Notebook on a 64-residue minibinder for a Chromatiaceae polyketide cyclase

The target is a polyketide cyclase / dehydrase and lipid transport protein from Chromatiaceae, possibly one domain of it: MIKAQASTLIRRPPAPVFEFVADNFHRNYPRWSPEVKQFQVLSEGAIRTGWRARQVRVDVGRRTEATFRVSGYEPGRRLSFEGISRPFRVDYRFEPVHHHTRVTFTFELPRLELMWRPFERLIRATVQDSAERLVQNVKRLAEAELPAPDLRSPSGDALD
The starting minibinder, which is the first working design: MTPEQKERMAGYTHDERIEGLLQDALVELKEALEAEKGPLTDEDIAAAKQIIDNLRDFIVSLYP

Folding the sequences together gives this model.
């Protein structure tokens, strides 16, 4: 198994961050992953479990195509995908931190074929680096475009 | 990535970082092959490059 995971603190409230990343994934994903050259929605309606999409990416001069579906959708908290044509899994998790949001991106490849096992460390390093870049790009875009939190109200705590 | 690789590749684009890691791996593969069989032929070098080229294709296929 290859697993890569990266987190960042986004100085914006969880609901707008989740809407930006998850509910509007089809509009915004190519903006934090500009390697995505085409993104085609294959399902009708809003993003939910079972929603499908096709992407075309260009990385290091190589054009690839992938189809994937939403495998988990927890409003405000989680969006996950699994590959249809490829056996990857991806998870975006959103946790409130006071008035801000911690976004955690996880990539998993459950099985690495025997021919690639000598290169497992290299493969892990490339996907980990990409995960770290991904969360920083999401942070940069969200903090540039989303309204800052209202700091006059505690994070859901109405003690006073 | 090692701390040395991170420092050397600071400021690299996404593509440049991937290619840098692959070139480091090519160097390591050639060094290992040379240690086992001595000086490399042009065929040996071409075979190592083909392995890295196939690995490049596999790695980029992983990005969702």
């Amino acid at each position: 198994m290859i697993k890569a995971q990266a987190s960042t603190l986004i100085r914006r409230p969880p609901a707008p961050v989740f809407e930006f990343v998850a509910d509007n994934f089809h509009r915004n994903y190519p903006r934090w992953s500009p390697e995505v050259k085409q993104f085609q929605v294959l399902s009708e309606g809003a993003i939910r479990t079972g929603w499908r999409a096709r992407q075309v990416r260009v990385d290091v001069g190589r054009r690839t195509e992938a189809t994937f579906r939403v495998s988990g959708y927890e409003p405000g908290r989680r969006l996950s995908f699994e590959g249809i044509s490829r056996p990857f899994r991806v998870d975006y998790r959103f946790e409130p931190v006071h008035h801000h949001t911690r976004v955690t991106f996880t990539f998993e490849l459950p099985r690495l074929e025997l021919m690639w096992r000598p290169f497992e460390r290299l493969i892990r390093a490339t996907v980990q680096d990409s995960a770290e870049r991904l969360v920083q790009n999401v942070k940069r875009l969200a903090e540039a475009e989303l309204p800052a939190p209202d700091l006059r109200s505690p994070s859901g705590d109405a003690l006073d | 990535m090692t701390p040395e690789q991170k420092e050397r590749m600071a400021g690299y684009t996404h593509d440049e970082r991937i290619e840098g890691l692959l070139q480091d791996a090519l160097v390591e593969l050639k060094e290992a092959l040379e240690a086992e069989k001595g000086p490399l032929t042009d065929e040996d070098i071409a075979a190592a490059k083909q392995i890295i080229d196939n690995l490049r294709d596999f790695i980029v296929s992983l990005y969702p």
Every structure and binding effect described here is computed; plausible as they may be, none has been measured.

The first mutant is Leu55Phe/Phe58Gln, both in the binder's third helix. Leu55 packs against the target's Trp116, Phe119, Leu122 and Ile123, and Phe58 against its Leu112, Trp116 and Ile123. The modelled interface deteriorates badly, and the working design stays. Phe55 keeps all four of its neighbors, but Gln58 keeps only Trp116. A likely reason is that a polar side chain suits this greasy patch poorly, though the larger Phe55 may share the blame.

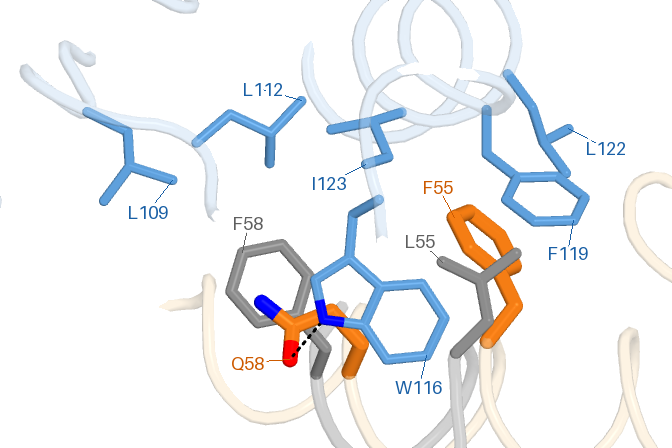
Close-up of Leu55Phe/Phe58Gln, with the old side chains in gray, the new ones in orange, and the target's Leu109, Leu112, Trp116, Phe119, Leu122 and Ile123 in blue. In every panel, a dashed line is a polar contact in that particular model; the text follows the consensus of the predictions, so the two can differ.

Next comes Asp15Thr/Tyr63Phe. Asp15, in the second helix, hydrogen-bonds through its side chain to the backbone of the target's Val60, with the like charge of Asp59 nearby. Tyr63, in the C-terminal loop, packs on Arg57, Asp59 and Ser130, hydrogen-bonds to Ser130, and pairs through its own backbone with Gln55. The mutant is inferior by the score and is dropped. Thr15 still touches Val60 but without the hydrogen bond, and Phe63 gains Thr126 while losing both of Tyr63's hydrogen bonds. The lost polar contacts probably matter, but the pair doesn't show which.

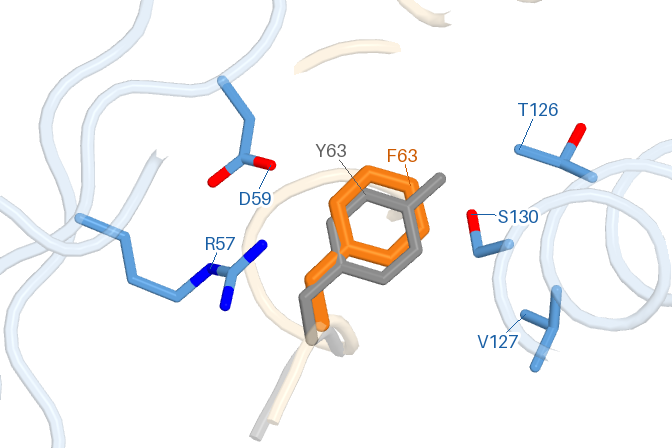
Close-up of Tyr63Phe, with the target's Arg57, Asp59, Thr126, Val127 and Ser130.

The mutant Asp53Asn/Leu62Ala returns to the third helix. Asp53 sits near the target's Arg62 with hardly any contact, while Leu62 packs on Leu109. The calculation disfavors the change, so the working design is kept. Asn53 has no steady contact, and Ala62 still reaches Leu109 with a much smaller side chain. The lost hydrophobic bulk at 62 may be the cause, although the lost negative charge at 53 can't be excluded.

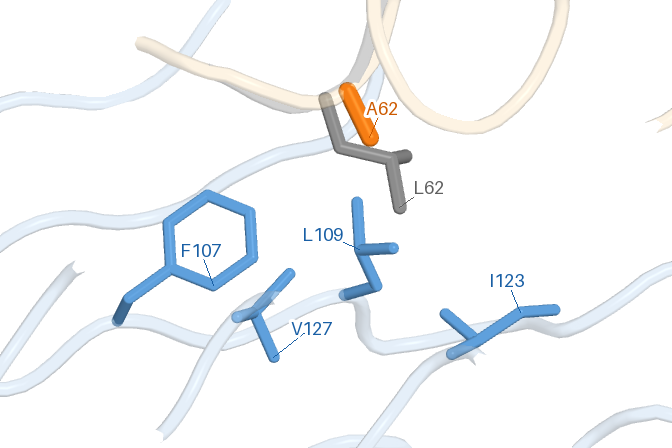
Close-up of Leu62Ala, with the target's Phe107, Leu109, Ile123 and Val127.

In Ile51Glu/Tyr63Leu, the first mutation replaces a third-helix residue that packs on the target's Phe119, and the second replaces the loop tyrosine with its contacts to Arg57, Asp59, Ser130 and Gln55. The predicted effect is neutral, and the working design carries on unchanged. Glu51 still lies against Phe119, whereas Leu63 keeps only Asp59. So several contacts vanish at no predicted cost, which the contacts themselves don't explain.

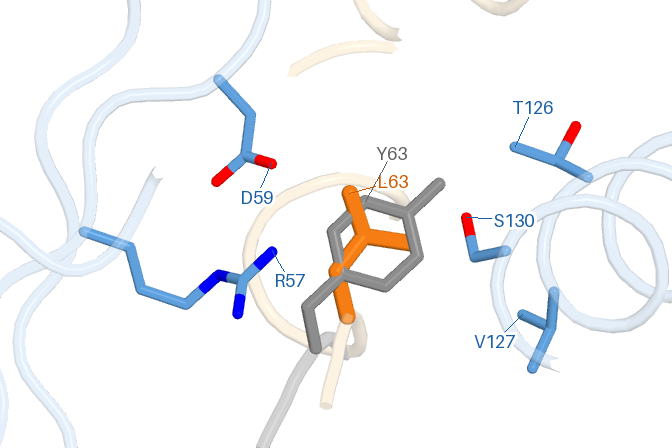
Close-up of Tyr63Leu, with the target's Arg57, Asp59, Thr126, Val127 and Ser130.

The mutant Leu22Ala/Tyr63Phe tries phenylalanine at 63 again, now beside a second-helix mutation. Leu22 only grazes the target's Leu122; Tyr63 has the contacts already described. Predicted binding is weaker, and the mutant is set aside. Ala22 loses its slight contact. Phe63 keeps the packing and the backbone hydrogen bond to Gln55, but not the bond to Ser130. That missing bond is a doubtful explanation alone, since Leu63 lacks it too and held even beside Glu51. The smaller side chain at 22 may contribute.

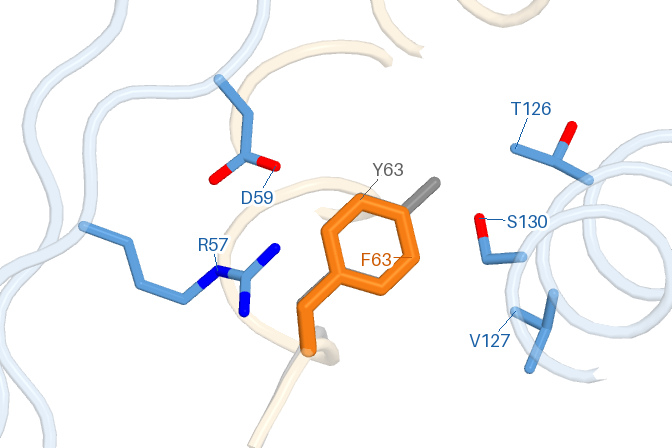
Close-up of Tyr63Phe, the mutation made alongside Leu22Ala, with the target's Arg57, Asp59, Thr126, Val127 and Ser130.

Ile51Gln/Ser61Val changes two third-helix positions: Ile51, against the target's Phe119, and Ser61, which hydrogen-bonds to Arg86. The modelled interface deteriorates, and the working design remains. Gln51 still touches Phe119, but Val61 has no steady contact. Elsewhere the binder's Glu28 gains a salt bridge with Arg121, while Leu62 loses Leu109. One plausible reason is that valine's side chain cannot hydrogen-bond to Arg86, though Gln51 may also play a part.

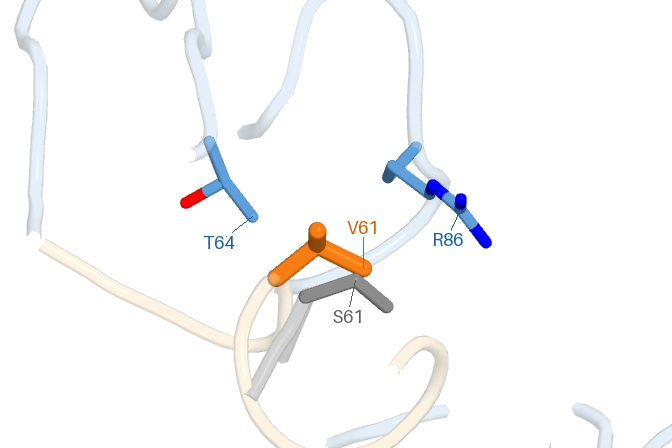
Close-up of Ser61Val, with the target's Thr64 and Arg86.

With Leu55Tyr/Phe58Met the work returns to the greasy center of the third helix, where Leu55 meets Trp116, Phe119, Leu122 and Ile123, and Phe58 meets Leu112, Trp116 and Ile123. The predicted effect is strongly negative, so neither mutation is kept. Tyr55 gains a hydrogen bond to the target's Thr126 but loses Trp116, and Met58 loses Leu112. Perhaps the larger, more polar residue at 55 and the missing ring at 58 both hurt; the pair cannot separate them.

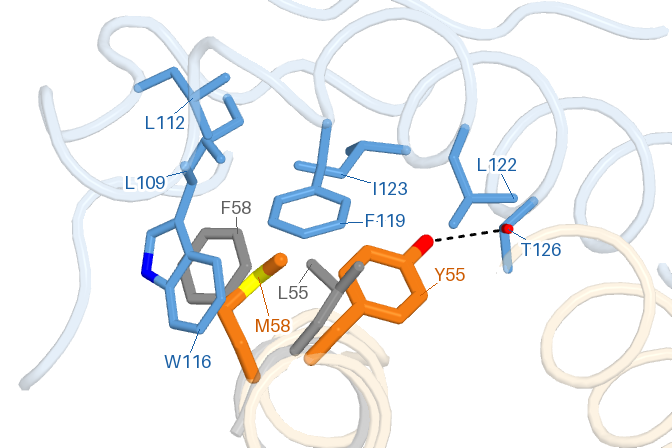
Close-up of Leu55Tyr/Phe58Met, with the target's Leu109, Leu112, Trp116, Phe119, Leu122, Ile123 and Thr126.

The next mutant, Lys6Gly/Ile51Ala, pairs a first-helix residue that has no steady target contact with the isoleucine that packs on Phe119. It is far inferior by the score, and the working design stands. Gly6 also touches nothing, and Ala51 no longer reaches Phe119. The small alanine may leave that contact unfilled, but glycine can also loosen a helix, so the large loss has no single clear source.

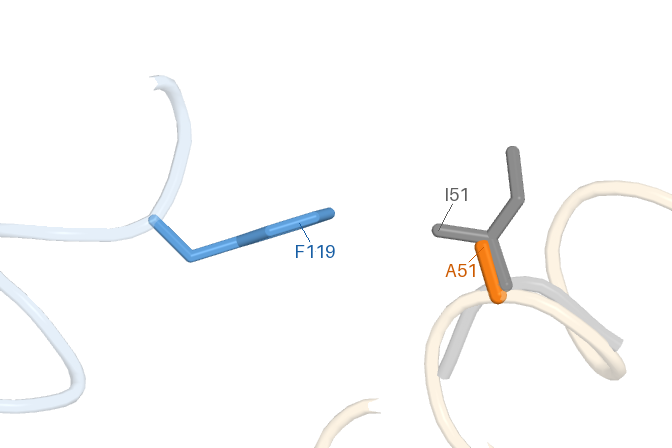
Close-up of Ile51Ala, with the target's Phe119.

Asp57Glu/Phe58Lys alters two neighbors in the third helix. Asp57 forms a salt bridge with the target's Arg62, and Phe58 packs on Leu112, Trp116 and Ile123. Predicted binding is weaker, and the mutant is not adopted. Glu57 keeps the salt bridge. Lys58 forms a new one with Glu113, yet of its former packing only Trp116 is left. The likelier reason is the charge placed among hydrophobic neighbors, which the new salt bridge seems not to repay.

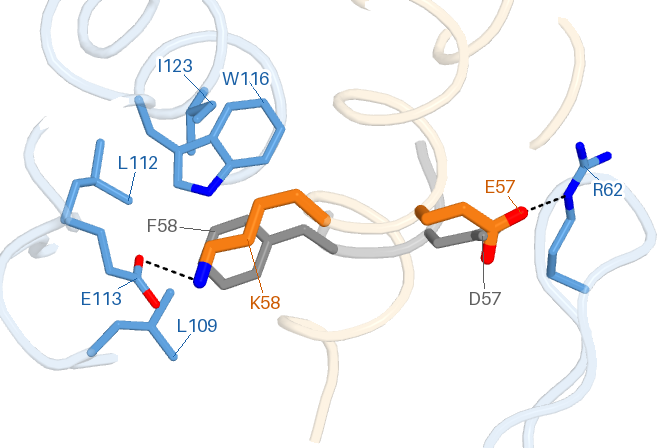
Close-up of Phe58Lys/Asp57Glu, with the target's Arg62, Leu109, Leu112, Glu113, Trp116 and Ile123.

Tyr63Leu/Pro64Phe changes the last two residues of the binder. Tyr63 has its packing and hydrogen bonds around Arg57, Asp59, Ser130 and Gln55; Pro64 packs on the target's Phe88, Val90 and Phe107, and its backbone hydrogen-bonds to Tyr29 and Arg57. The calculation favors this mutant, which becomes the working design. Leu63 keeps only Asp59. Phe64 packs on Phe105, Phe107, Val127, Ser130, Ala131 and Leu134, with backbone hydrogen bonds to Ser33 and Arg57. Since Leu63 was neutral beside Glu51, the gain more likely comes from the large aromatic side chain at 64, though no mutant tests it alone.

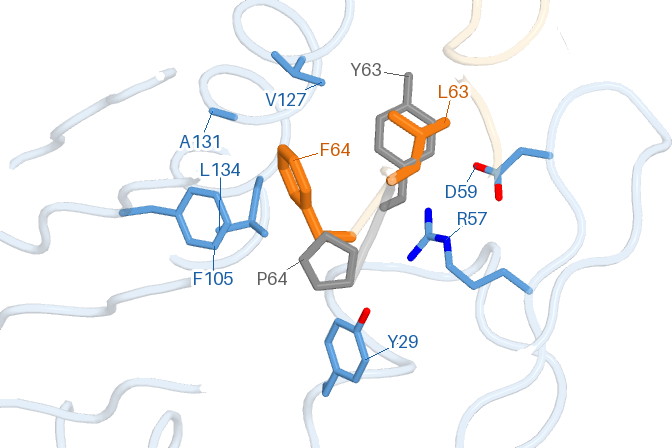
Close-up of Pro64Phe/Tyr63Leu, with the target's Tyr29, Arg57, Asp59, Phe105, Val127, Ala131 and Leu134.

On this new background comes Arg56Lys/Phe58Trp. Arg56 packs on the target's Arg62 despite their like charges, and Phe58 keeps its place among Leu112, Trp116 and Ile123. The score barely moves, and the working design is retained. Lys56 reaches Val60 as well, with a side-chain hydrogen bond to its backbone, and Trp58 adds Leu109. Both mutations preserve the general character of the side chain, positive at 56 and aromatic at 58, which may be why little changes.

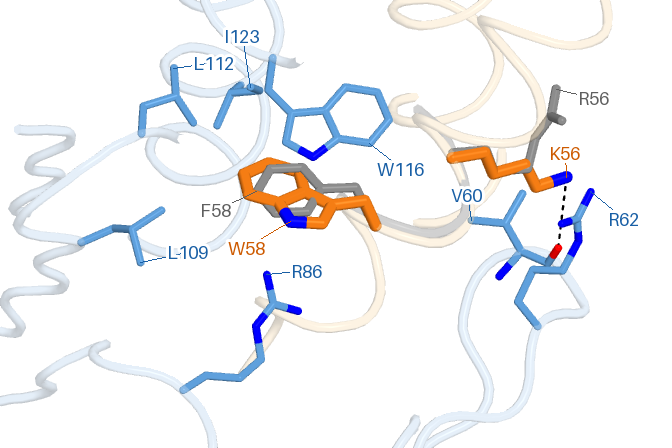
Close-up of Phe58Trp/Arg56Lys, with the target's Val60, Arg62, Arg86, Leu109, Leu112, Trp116 and Ile123.

Phe58Trp/Ile59Trp keeps tryptophan at 58 and adds another next to it. Ile59 packs on the target's Leu122, Ile123 and Thr126. The modelled interface is far worse, so the mutant is discarded. Trp58 makes the same contacts as before, while Trp59 trades Leu122 for Val127, and Phe64 loses both backbone hydrogen bonds, to Ser33 and Arg57. Because Trp58 was neutral beside Lys56, suspicion falls on Trp59, which is probably too large for its place.

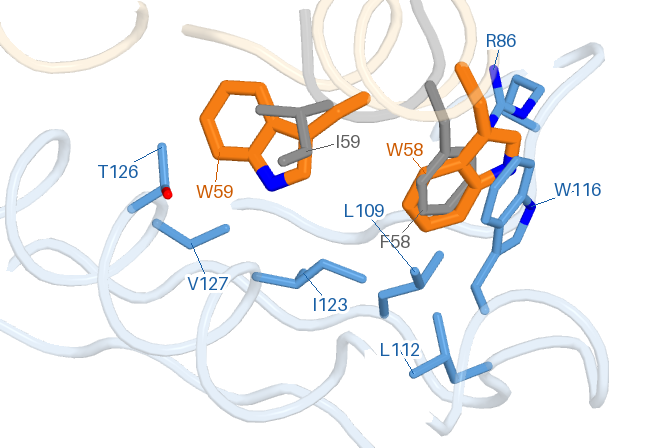
Close-up of Phe58Trp/Ile59Trp, with the target's Arg86, Leu109, Leu112, Trp116, Ile123, Thr126 and Val127.

The mutant Asp53Asn/Phe58Trp combines two mutations already seen in other pairs. In the present working design Asp53 forms a salt bridge with the target's Arg62, and Phe58 packs as before. The predicted effect is close to nil, and nothing is carried forward. Asn53 loses the salt bridge and Trp58 again adds Leu109. Asp57 also lies close to Arg62, so its negative charge may soften the loss at 53.

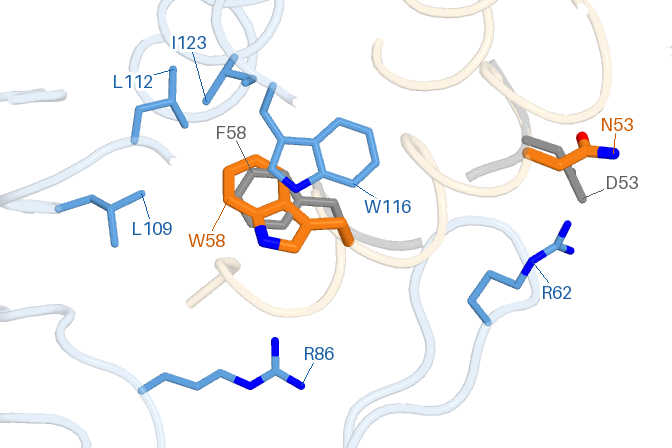
Close-up of Phe58Trp/Asp53Asn, with the target's Arg62, Arg86, Leu109, Leu112, Trp116 and Ile123.

Leu33Ile/Leu55Val makes two conservative changes. Leu33, in the second helix, has no steady target contact; Leu55 packs on Trp116, Phe119, Leu122 and Ile123. This mutant is superior by the score and becomes the working design. Ile33 still touches nothing, and Val55 keeps only Trp116 and Phe119, while the binder's Ala25 gains Leu122. Fewer contacts at 55 don't explain an improvement. A smaller side chain may simply fit better there, in line with the poor showing of the Phe55 and Tyr55 mutants, but Ile33 could contribute too.

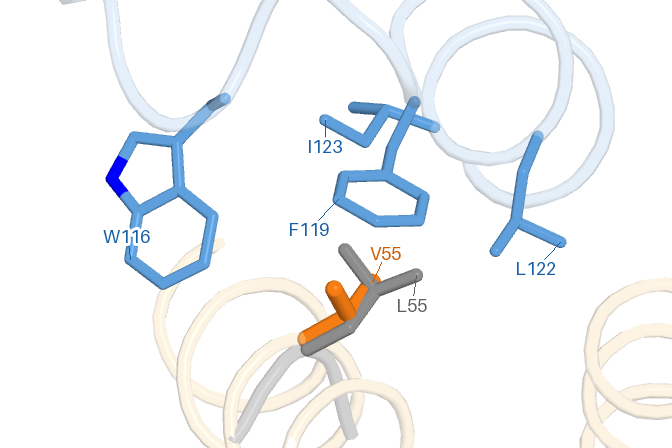
Close-up of Leu55Val, with the target's Trp116, Phe119, Leu122 and Ile123.

Asp53Ser/Arg56Trp works along the edge facing the target's Arg62. Asp53 holds it in a salt bridge, and Arg56 packs on it and on Val60. The calculation disfavors the mutant, and the working design is unchanged. Ser53 hydrogen-bonds to Arg62 through both side chain and backbone, and Trp56 packs on the same two residues as arginine did. Losing the charge at 53 cost nothing in the Asn53/Trp58 mutant, so the bulky Trp56 is a reasonable suspect, without proof.

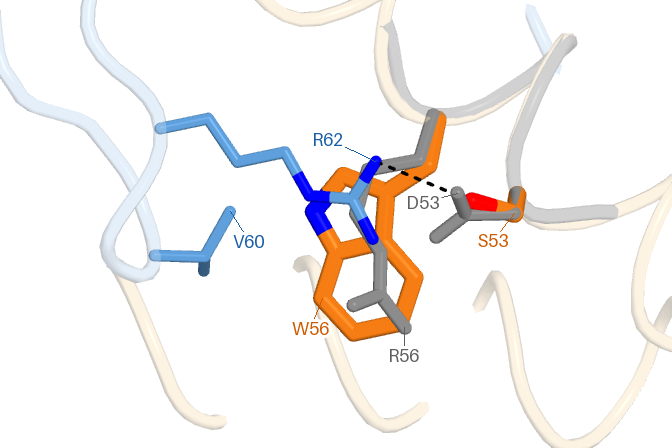
Close-up of Arg56Trp/Asp53Ser, with the target's Val60 and Arg62.

The mutant Ile52Gln/Phe58Tyr pairs a residue that scarcely meets the target's Phe119 with the central phenylalanine. Predicted binding is essentially unchanged, and the working design stays as it is. Gln52 has no steady contact, while Tyr58 packs on Leu112, Trp116 and Ile123 just as phenylalanine did. Keeping the aromatic ring probably accounts for the even result.

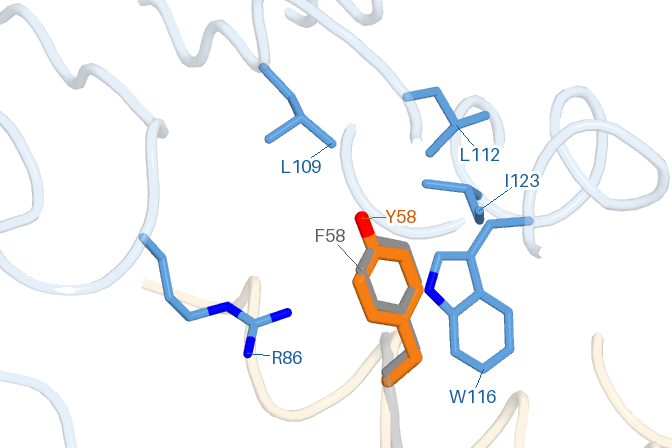
Close-up of Phe58Tyr, with the target's Arg86, Leu109, Leu112, Trp116 and Ile123.

The best design is therefore the start with Leu33Ile, Leu55Val, Tyr63Leu and Pro64Phe, and its predicted binding is far stronger than that of the start: MTPEQKERMAGYTHDERIEGLLQDALVELKEAIEAEKGPLTDEDIAAAKQIIDNVRDFIVSLLF

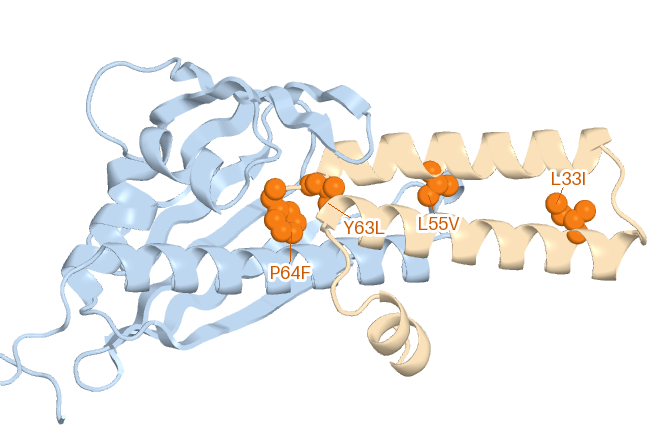
The whole final complex, with the target in pale blue, the binder in pale orange, and the side chains that differ from the start shown as orange spheres.

Taken together, the predictions favor a binder whose third helix lays a compact hydrophobic face on the target's Trp116, Phe119, Leu122 and Ile123. Position 58 wants an aromatic ring: Phe, Tyr and Trp all serve, while the mutants with Gln, Met or Lys there fall behind. Position 55 seems to want a small aliphatic residue such as valine, and 59 is better as isoleucine than tryptophan. At 62, leucine looks safer than alanine. Position 51 is less settled, since Glu passes in one pair while Gln and Ala sit in losing ones.

At the C-terminus, a large aromatic residue at 64 appears to suit the pocket lined by Phe105, Phe107, Val127, Ala131 and Leu134, with leucine acceptable at 63. Around the target's Arg62, acidic residues at 53 and 57 make sensible partners, although Asn53 can be tolerated; at 56, Arg or Lys looks safer than Trp. Ser61, facing Arg86, and Asp15, bonded to the backbone of Val60, are best left alone. What to avoid is polarity or charge at 58 and excess bulk at 55 or 59. Most of these mutations were tested in pairs, so the lessons about single positions remain provisional.